# A nanobody against a bacterial phosphohistidine phosphatase

We start with a nanobody modelled against a largely helical face of its target, a bacterial phosphohistidine phosphatase.

Here is the target: MKTLTVVRHAKSSWNTDDNDHDRPLNKRGLNAASKVGAEIMRRGLIPDRIISSTAVRAATTAKLIANEISYDLSIIEYISELYLADISDYEKVISNTEEISGIENLMVVSHNPGSHELCHYLVNDCDIEDFITCAVASINLEIEFWGEINQGVGKLADFFTPHDL

And here is our starting binder: EVQLVESGGGVVQPGGSLRLSCAASGFTVSDYDMSWVRQAPGKGPEWVSSILSFGGATLYADSVKGRFTISRDNSKNTLYLQMNSLRPEDTALYYCARDNVNVPGSWYDVSSQGTLVTVSS

Predicted starting complex, target first:
């Protein structure tokens, strides 16, 4: 059994000259990401590996979470295919995450609608209505290898948002 | 030319303090997430601290929390690491680095050469 934690990046700013990829978090997003990281620690949802979109808002969210859970920031993997990923992108990336076995708990930090769609793809009758910024879904996958990731193989184990904190 | 030059290393007794500086040229430090990294003899690199470009959030490895403080002075384009309550296990080569998340599998695109910090009696 594998565990996948799906995180949507925290709230970003539209008040900069940056293109979409480089758009930063706003102040509320910075605060939310840290609070969510502390809650991940409190709930014991500690990943073996964090993978993140290369977008600045996702990368910053990942760094803030990693700091709160005592995860070494230098080993966060930034993957360009997670930038605005759809289901096909997620399956490819997750299947290839750590070609060598040993990762049981994987956290992916990325974007909507992909994060929302991924949860509903993995969990039959998923009851998540709104995957808001910095929402966190923990999904237990009934698989032995990451390459077995497929529709309906997951059960939602936990879900929370910055609004629950 | 993009360059980072550090200074401030040396020998200090346990419990002592040092302040490392990292002067940047060719880019503006406040536009990037900036980090301090250390490498103890015979070990791999260990992330120590970061200061984020937007909002200025400061992040620390557990091993240094409460003892080390990262800061920057944008008017001098310089990054700092204040190291207090130093321990023998803090002995390492310290360098500063600019973060670039656009390079897969890499978290730095520019780094300094390093300054040695030795904590011993």
């Amino acid at each position: 059994m594998k565990t996948l934690t799906v995180v949507r990046h925290a709230k970003s700013s539209w008040n900069t000259d940056d293109n979409d990829h480089d758009r930063p978090l706003n102040k509320r997003g910075l605060n939310a990401a840290s609070k969510v990281g502390a809650e991940i620690m409190r709930r014991g949802l500690i990943p073996d590996r964090i993978i993140s979109s290369t977008a600045v808002r996702a990368a910053t969210t990942a760094k803030l979470i990693a700091n709160e859970i005592s995860y070494d920031l230098s080993i966060i993997e930034y993957i360009s295919e997670l930038y605005l990923a759809d289901i096909s992108d997620y399956e490819k990336v997750i299947s290839n995450t750590e070609e060598i076995s040993g990762i049981e708990n994987l956290m992916v930090v990325s974007h909507n609608p992909g994060s929302h769609e991924l949860c509903h793809y993995l969990v039959n009758d998923c009851d998540i209505e709104d995957f808001i910024t910095c929402a966190v879904a923990s999904i237990n996958l009934e698989i032995e290898f990451w390459g077995e990731i497929n529709q309906g193989v997951g059960k939602l184990a936990d879900f929370f948002t910055p609004h629950d904190l | 030319e993009v360059q980072l030059v550090e200074s401030g290393g040396g020998v200090v007794q346990p419990g002592g303090s040092l302040r490392l500086s990292c002067a940047a040229s060719g880019f503006t430090v406040s536009d990037y997430d900036m980090s301090w990294v250390r490498q103890a003899p015979g070990k791999g690199p260990e992330w120590v601290s970061s200061i984020l470009s937007f909002g200025g959030a400061t992040l620390y490895a557990d091993s240094v929390k409460g003892r080390f403080t990262i800061s920057r002075d944008n008017s001098k384009n310089t990054l700092y690491l204040q190291m207090n309550s130093l321990r023998p296990e803090d002995t390492a080569l310290y360098y500063c680095a600019r973060d670039n998340v656009n390079v897969p599998g890499s978290w730095y695109d520019v780094s300094s050469q390093g300054t040695l910090v030795t904590v011993s009696s």

Every structure and effect we discuss is predicted, so real binding may differ. Numbering runs sequentially along each chain, without an antibody scheme.

The binder's Asp33 and Asp99 form salt bridges with Lys63 on a target helix. Binder Leu59 rests against target Lys63, Asn67 and Leu73, and binder Leu52 against target Leu64. Further out, binder Phe54 covers the target's Pro24 loop, while binder Val101 meets target Ala59 and Tyr78.

## Around the target's Lys63 helix

Carrying D33E and F54L, the nanobody is probably a far weaker binder than the start. Asp33 pairs with target Lys63 and Phe54 touches target Pro24, Leu25, Asn26 and Leu30, but the variant cannot be placed reliably. A longer acid may misalign the bridge, or leucine may fit the loop poorly; this step cannot separate the two.

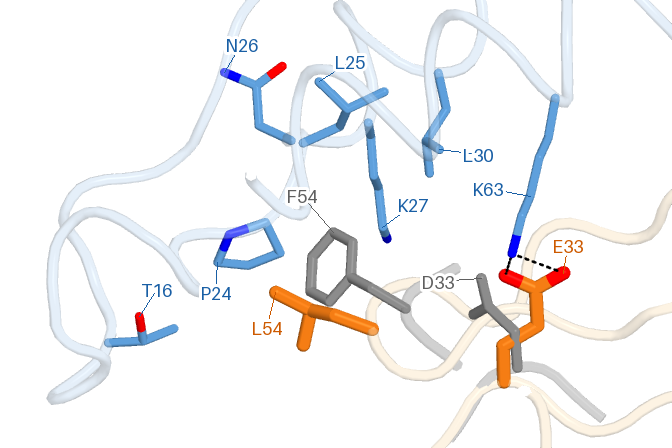
D33E and F54L, with old side chains in gray, new ones in orange, and target residues including Pro24, Leu30 and Lys63 in blue. Dashes in these pictures mark polar contacts in a single prediction; the discussion ignores those that don't recur across predictions.

Applied to the starting binder, L59F is predicted to be highly detrimental to binding. Leucine fits against target Lys63, Asn67 and Leu73, whereas phenylalanine yields no dependable pose. Perhaps a rigid ring is the wrong shape here.

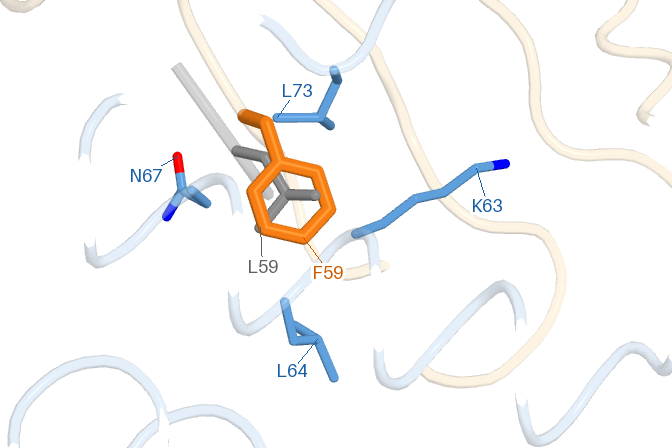
L59F beside target Lys63, Leu64, Asn67 and Leu73.

Now, when it comes to L52Y, predicted binding gets much worse. Leu52 lies against target Leu64, and with tyrosine the placement becomes uncertain. A larger side chain with a polar tip may not suit this nonpolar contact, and we stay with the start.

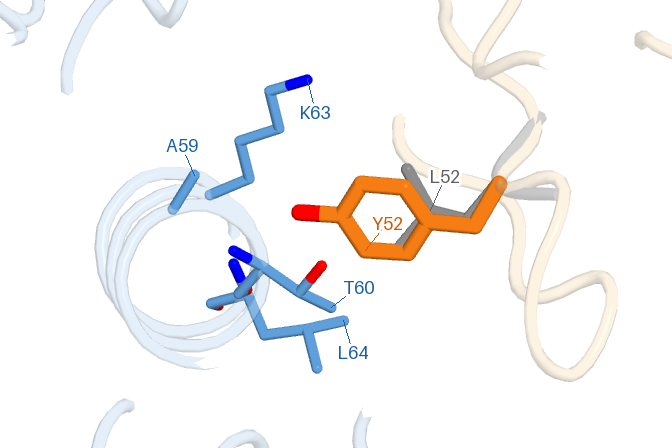
L52Y, laid onto the earlier design's pose, near target Thr60, Lys63 and Leu64.

In the presence of A57V, modelled binding appears enhanced. Alanine only grazes target Leu64, while valine settles against target Leu30, although binder Leu52 loses its hold on target Leu64. The added nonpolar surface plausibly outweighs that loss, and this becomes the best design so far.

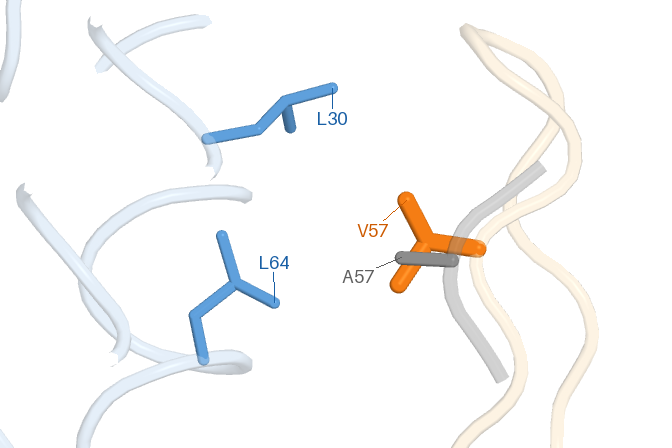
A57V with target Leu30 and Leu64.

## The helix and its flanking loops

We evaluate L59D and V101Y together, and the prediction is strongly unfavorable. Beforehand, Leu59 contacts target Lys63 and Asn67, and Val101 contacts target Thr54, Ala59 and Tyr78; afterwards there is no trustworthy pose. A partly buried charge or an oversized ring could be responsible, and we keep neither edit.

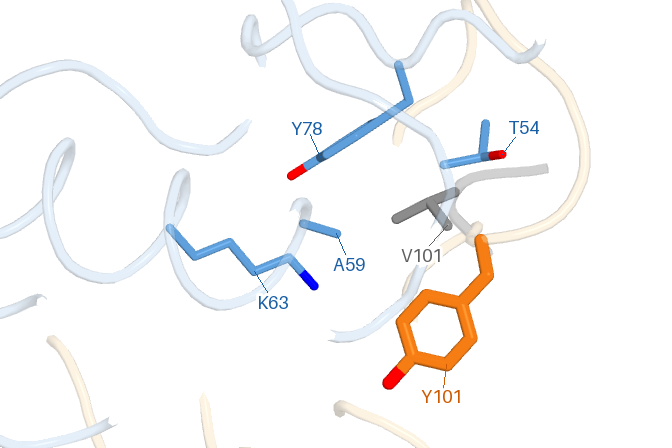
V101Y, laid onto the earlier design's pose, near target Thr54, Ala59 and Tyr78.

Predicted binding after F54H and N102Y is better than that of the best design so far. Histidine keeps only target Pro24 from phenylalanine's broad patch. Where Asn102 merely brushes target His21 and Thr54, tyrosine leans on that histidine and hydrogen-bonds to target Asp22. Binder Tyr108 also gains contact with target Ser74, as binder Trp107 loses its hydrogen bond to that serine's backbone. We carry both edits forward, unable to credit either alone.

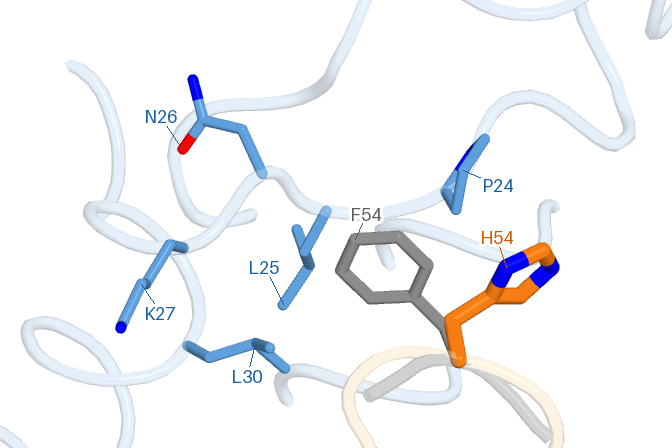
F54H beside target Pro24, Leu25, Asn26 and Leu30.

## Facing the target's Lys63 and Leu73

Carrying D33W, the nanobody probably binds far more weakly than the best design so far. Tryptophan cannot reproduce aspartate's salt bridge to target Lys63, and no convincing pose emerges. Together with the earlier glutamate variant, this suggests that a short acid suits the site.

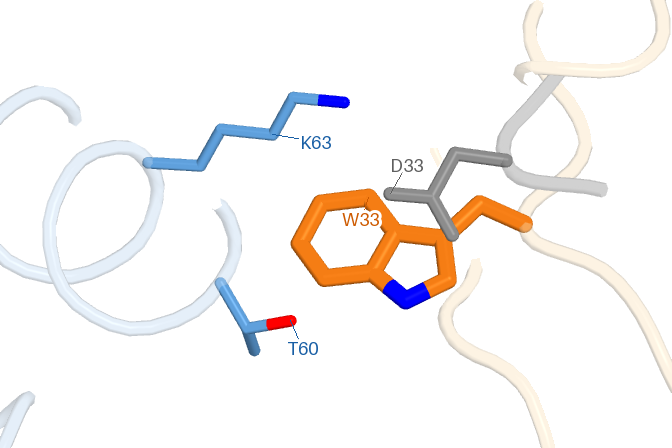
D33W near target Thr60 and Lys63.

Applied to this binder, L59K is predicted to be very damaging to binding. Leucine sits against target Lys63 and Asn67, while the lysine variant has no reliable placement. Beyond losing leucine's shape, we may be setting like charges side by side.

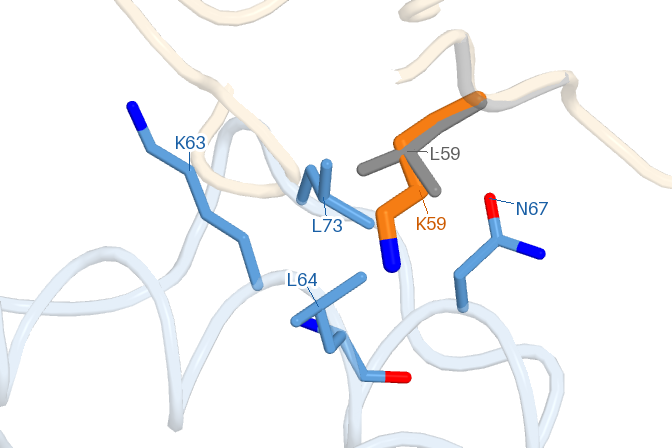
L59K, laid onto the earlier design's pose, near target Lys63, Asn67 and Leu73.

When it comes to S50L, computed binding stays about where it was. Serine skims target Leu73, and leucine just skims target Lys63 and Leu73, while binder Leu59 picks up target Leu64. There seems to be room here but little to gain, so we keep serine.

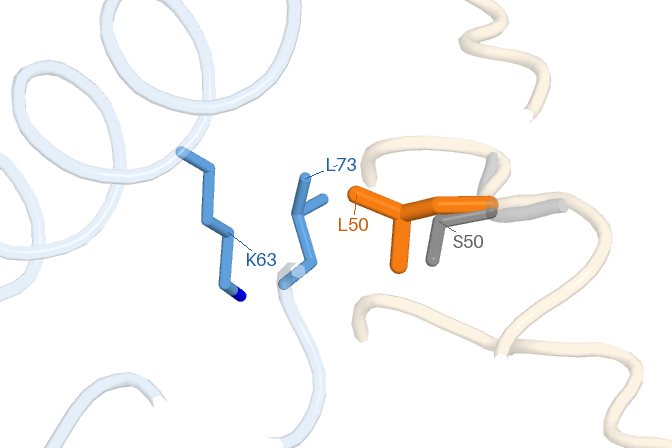
S50L with target Lys63 and Leu73.

With L52Q present, modelled binding appears greatly diminished. Leu52 now has only glancing contact with target Thr60 and Lys63, yet glutamine leaves the pose unresolved. Such light contacts do not explain the loss; leucine may help shape the binder's own loop.

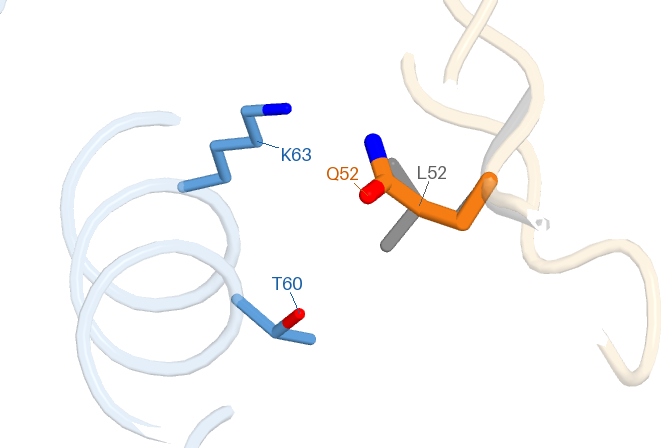
L52Q, laid onto the earlier design's pose, near target Thr60 and Lys63.

The next step evaluates L59Y with Y108R, and the computed verdict is strongly unfavorable. Leu59 meets target Lys63 and Asn67, and Tyr108 meets target Ser74, but we cannot say where their replacements sit. The result echoes the earlier ring at binder position 59, though arginine may contribute. Neither edit stays.

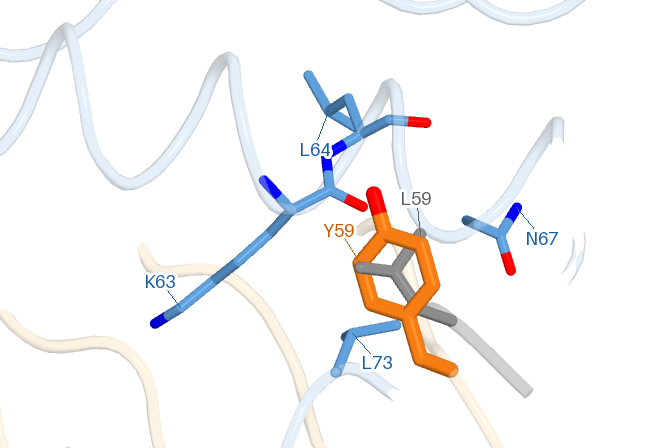
L59Y beside target Lys63, Leu64, Asn67 and Leu73.

## The binder's CDR3 loop and its neighbors

After Y102L, binding is expected to be better than that of the best design so far. Leucine gives up tyrosine's hydrogen bond to target Asp22, retains target His21 and adds target Thr54. A compact nonpolar fit seems worth more than that bond, and we carry Leu102 forward.

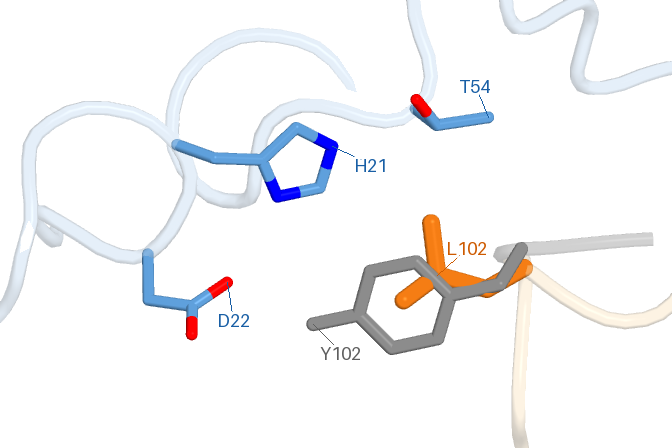
Y102L with target His21, Asp22 and Thr54.

Carrying L52T and V101L, the binder is probably far weaker than the best design so far. Before the edits, Leu52 grazes target Thr60 and Lys63, and Val101 nestles against target Thr54 and Tyr78. The variant has no dependable pose, so either edit could be the cause, and we drop both.

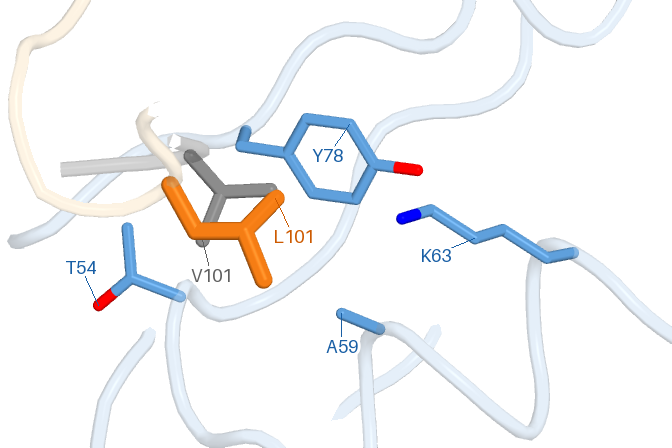
V101L near target Thr54, Ala59, Lys63 and Tyr78.

Applied to this binder, W107P is predicted to benefit binding. Tryptophan spreads across target Lys63, Leu73, Ser74 and Tyr78, whereas proline retains only the serine. The contacts alone do not explain a gain, but proline restricts the backbone and may steady the loop. This is now the best design so far.

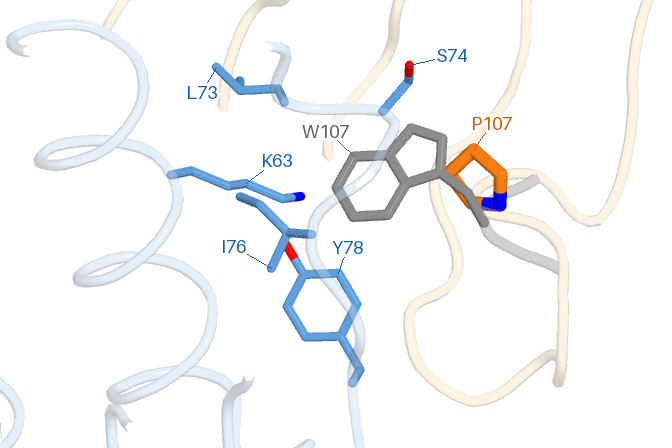
W107P with target Lys63, Leu73, Ser74 and Tyr78.

## From the target's helix to its Tyr78 strand

In the presence of L59F, tried again on this newer design, predicted binding appears sharply diminished. This time we have a pose to read: leucine contacts target Asn67 and Leu73, and phenylalanine adds target Lys63 and Leu64. Touching more of the target need not mean fitting it better, and the ring may be crowding the helix.

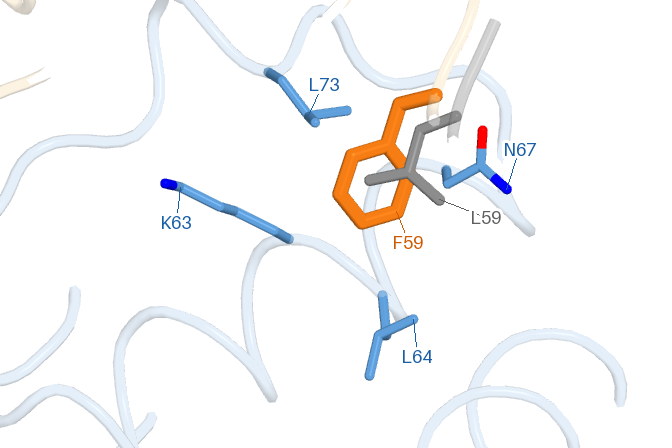
L59F among target Lys63, Leu64, Asn67 and Leu73.

We evaluate D99T, and the predicted effect on binding is very unfavorable. Aspartate's salt bridge to target Lys63 gives way to a faint touch from threonine. Binder His54 gains a hydrogen bond to the backbone of target Leu25, which apparently cannot make up for the lost charge pairing.

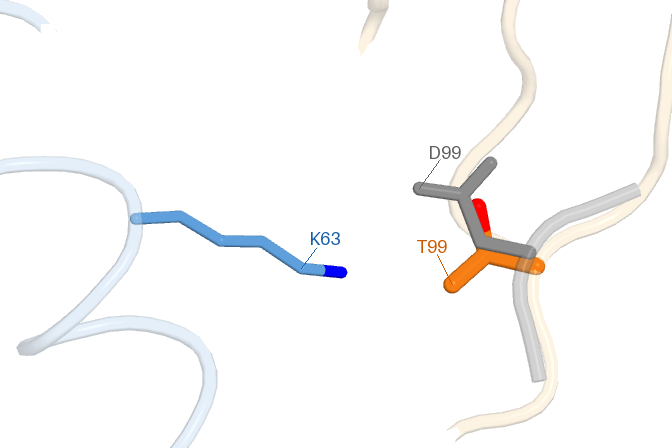
D99T beside target Lys63.

Computed binding after V101L alone is worse than that of the best design so far. Both side chains reach target Tyr78, but leucine trades target Thr54 for target Ala59. The shorter, branched valine presumably fits this space better, so it stays.

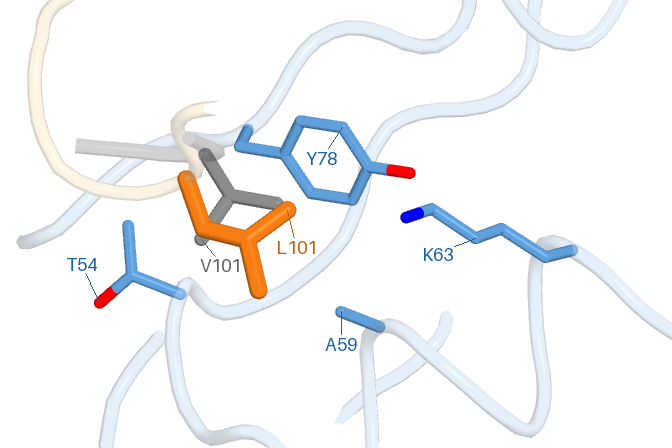
V101L with target Thr54, Ala59, Lys63 and Tyr78.

## The interface as a whole

The overall best design carries F54H, A57V, N102L (by way of tyrosine) and W107P. It is predicted to bind far better than the start, with a confidently modelled interface.

Here is its sequence: EVQLVESGGGVVQPGGSLRLSCAASGFTVSDYDMSWVRQAPGKGPEWVSSILSHGGVTLYADSVKGRFTISRDNSKNTLYLQMNSLRPEDTALYYCARDNVLVPGSPYDVSSQGTLVTVSS

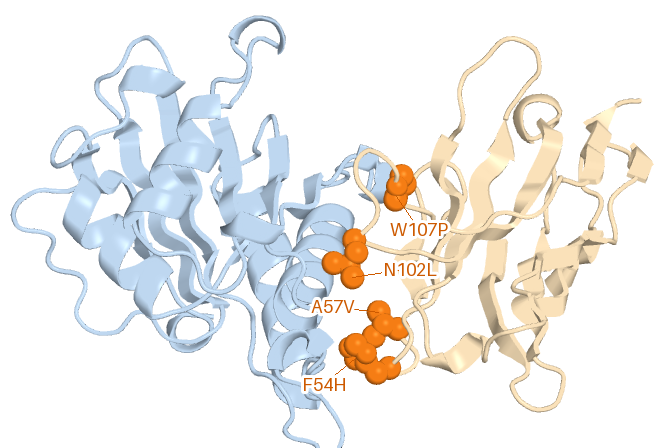
The whole final complex, with the target pale blue, the binder pale orange, and side chains that differ from the start as orange spheres.

So what does this target want? The predictions favor aspartates at binder positions 33 and 99, paired with target Lys63. They favor leucine at binder position 59, against target Asn67 and Leu73, and at binder position 52, despite its light contact. Binder Trp47 against target Leu73 and binder Asp62 bonded to target Ser70 also appear in the final interface, though no step tests them.

Around that center, the predictions favor modest nonpolar side chains on the binder: Val57 against target Leu30, Val101 against target Thr54 and Tyr78, Leu102 against target Thr54, and Pro107 against target Ser74. Binder His54 is accommodated at target Pro24, but its own contribution is unknown.

On the binder, they argue against removing either acid facing the target's lysine, placing a ring or a charge at 59, putting polar side chains at 52, or enlarging the valine at 101.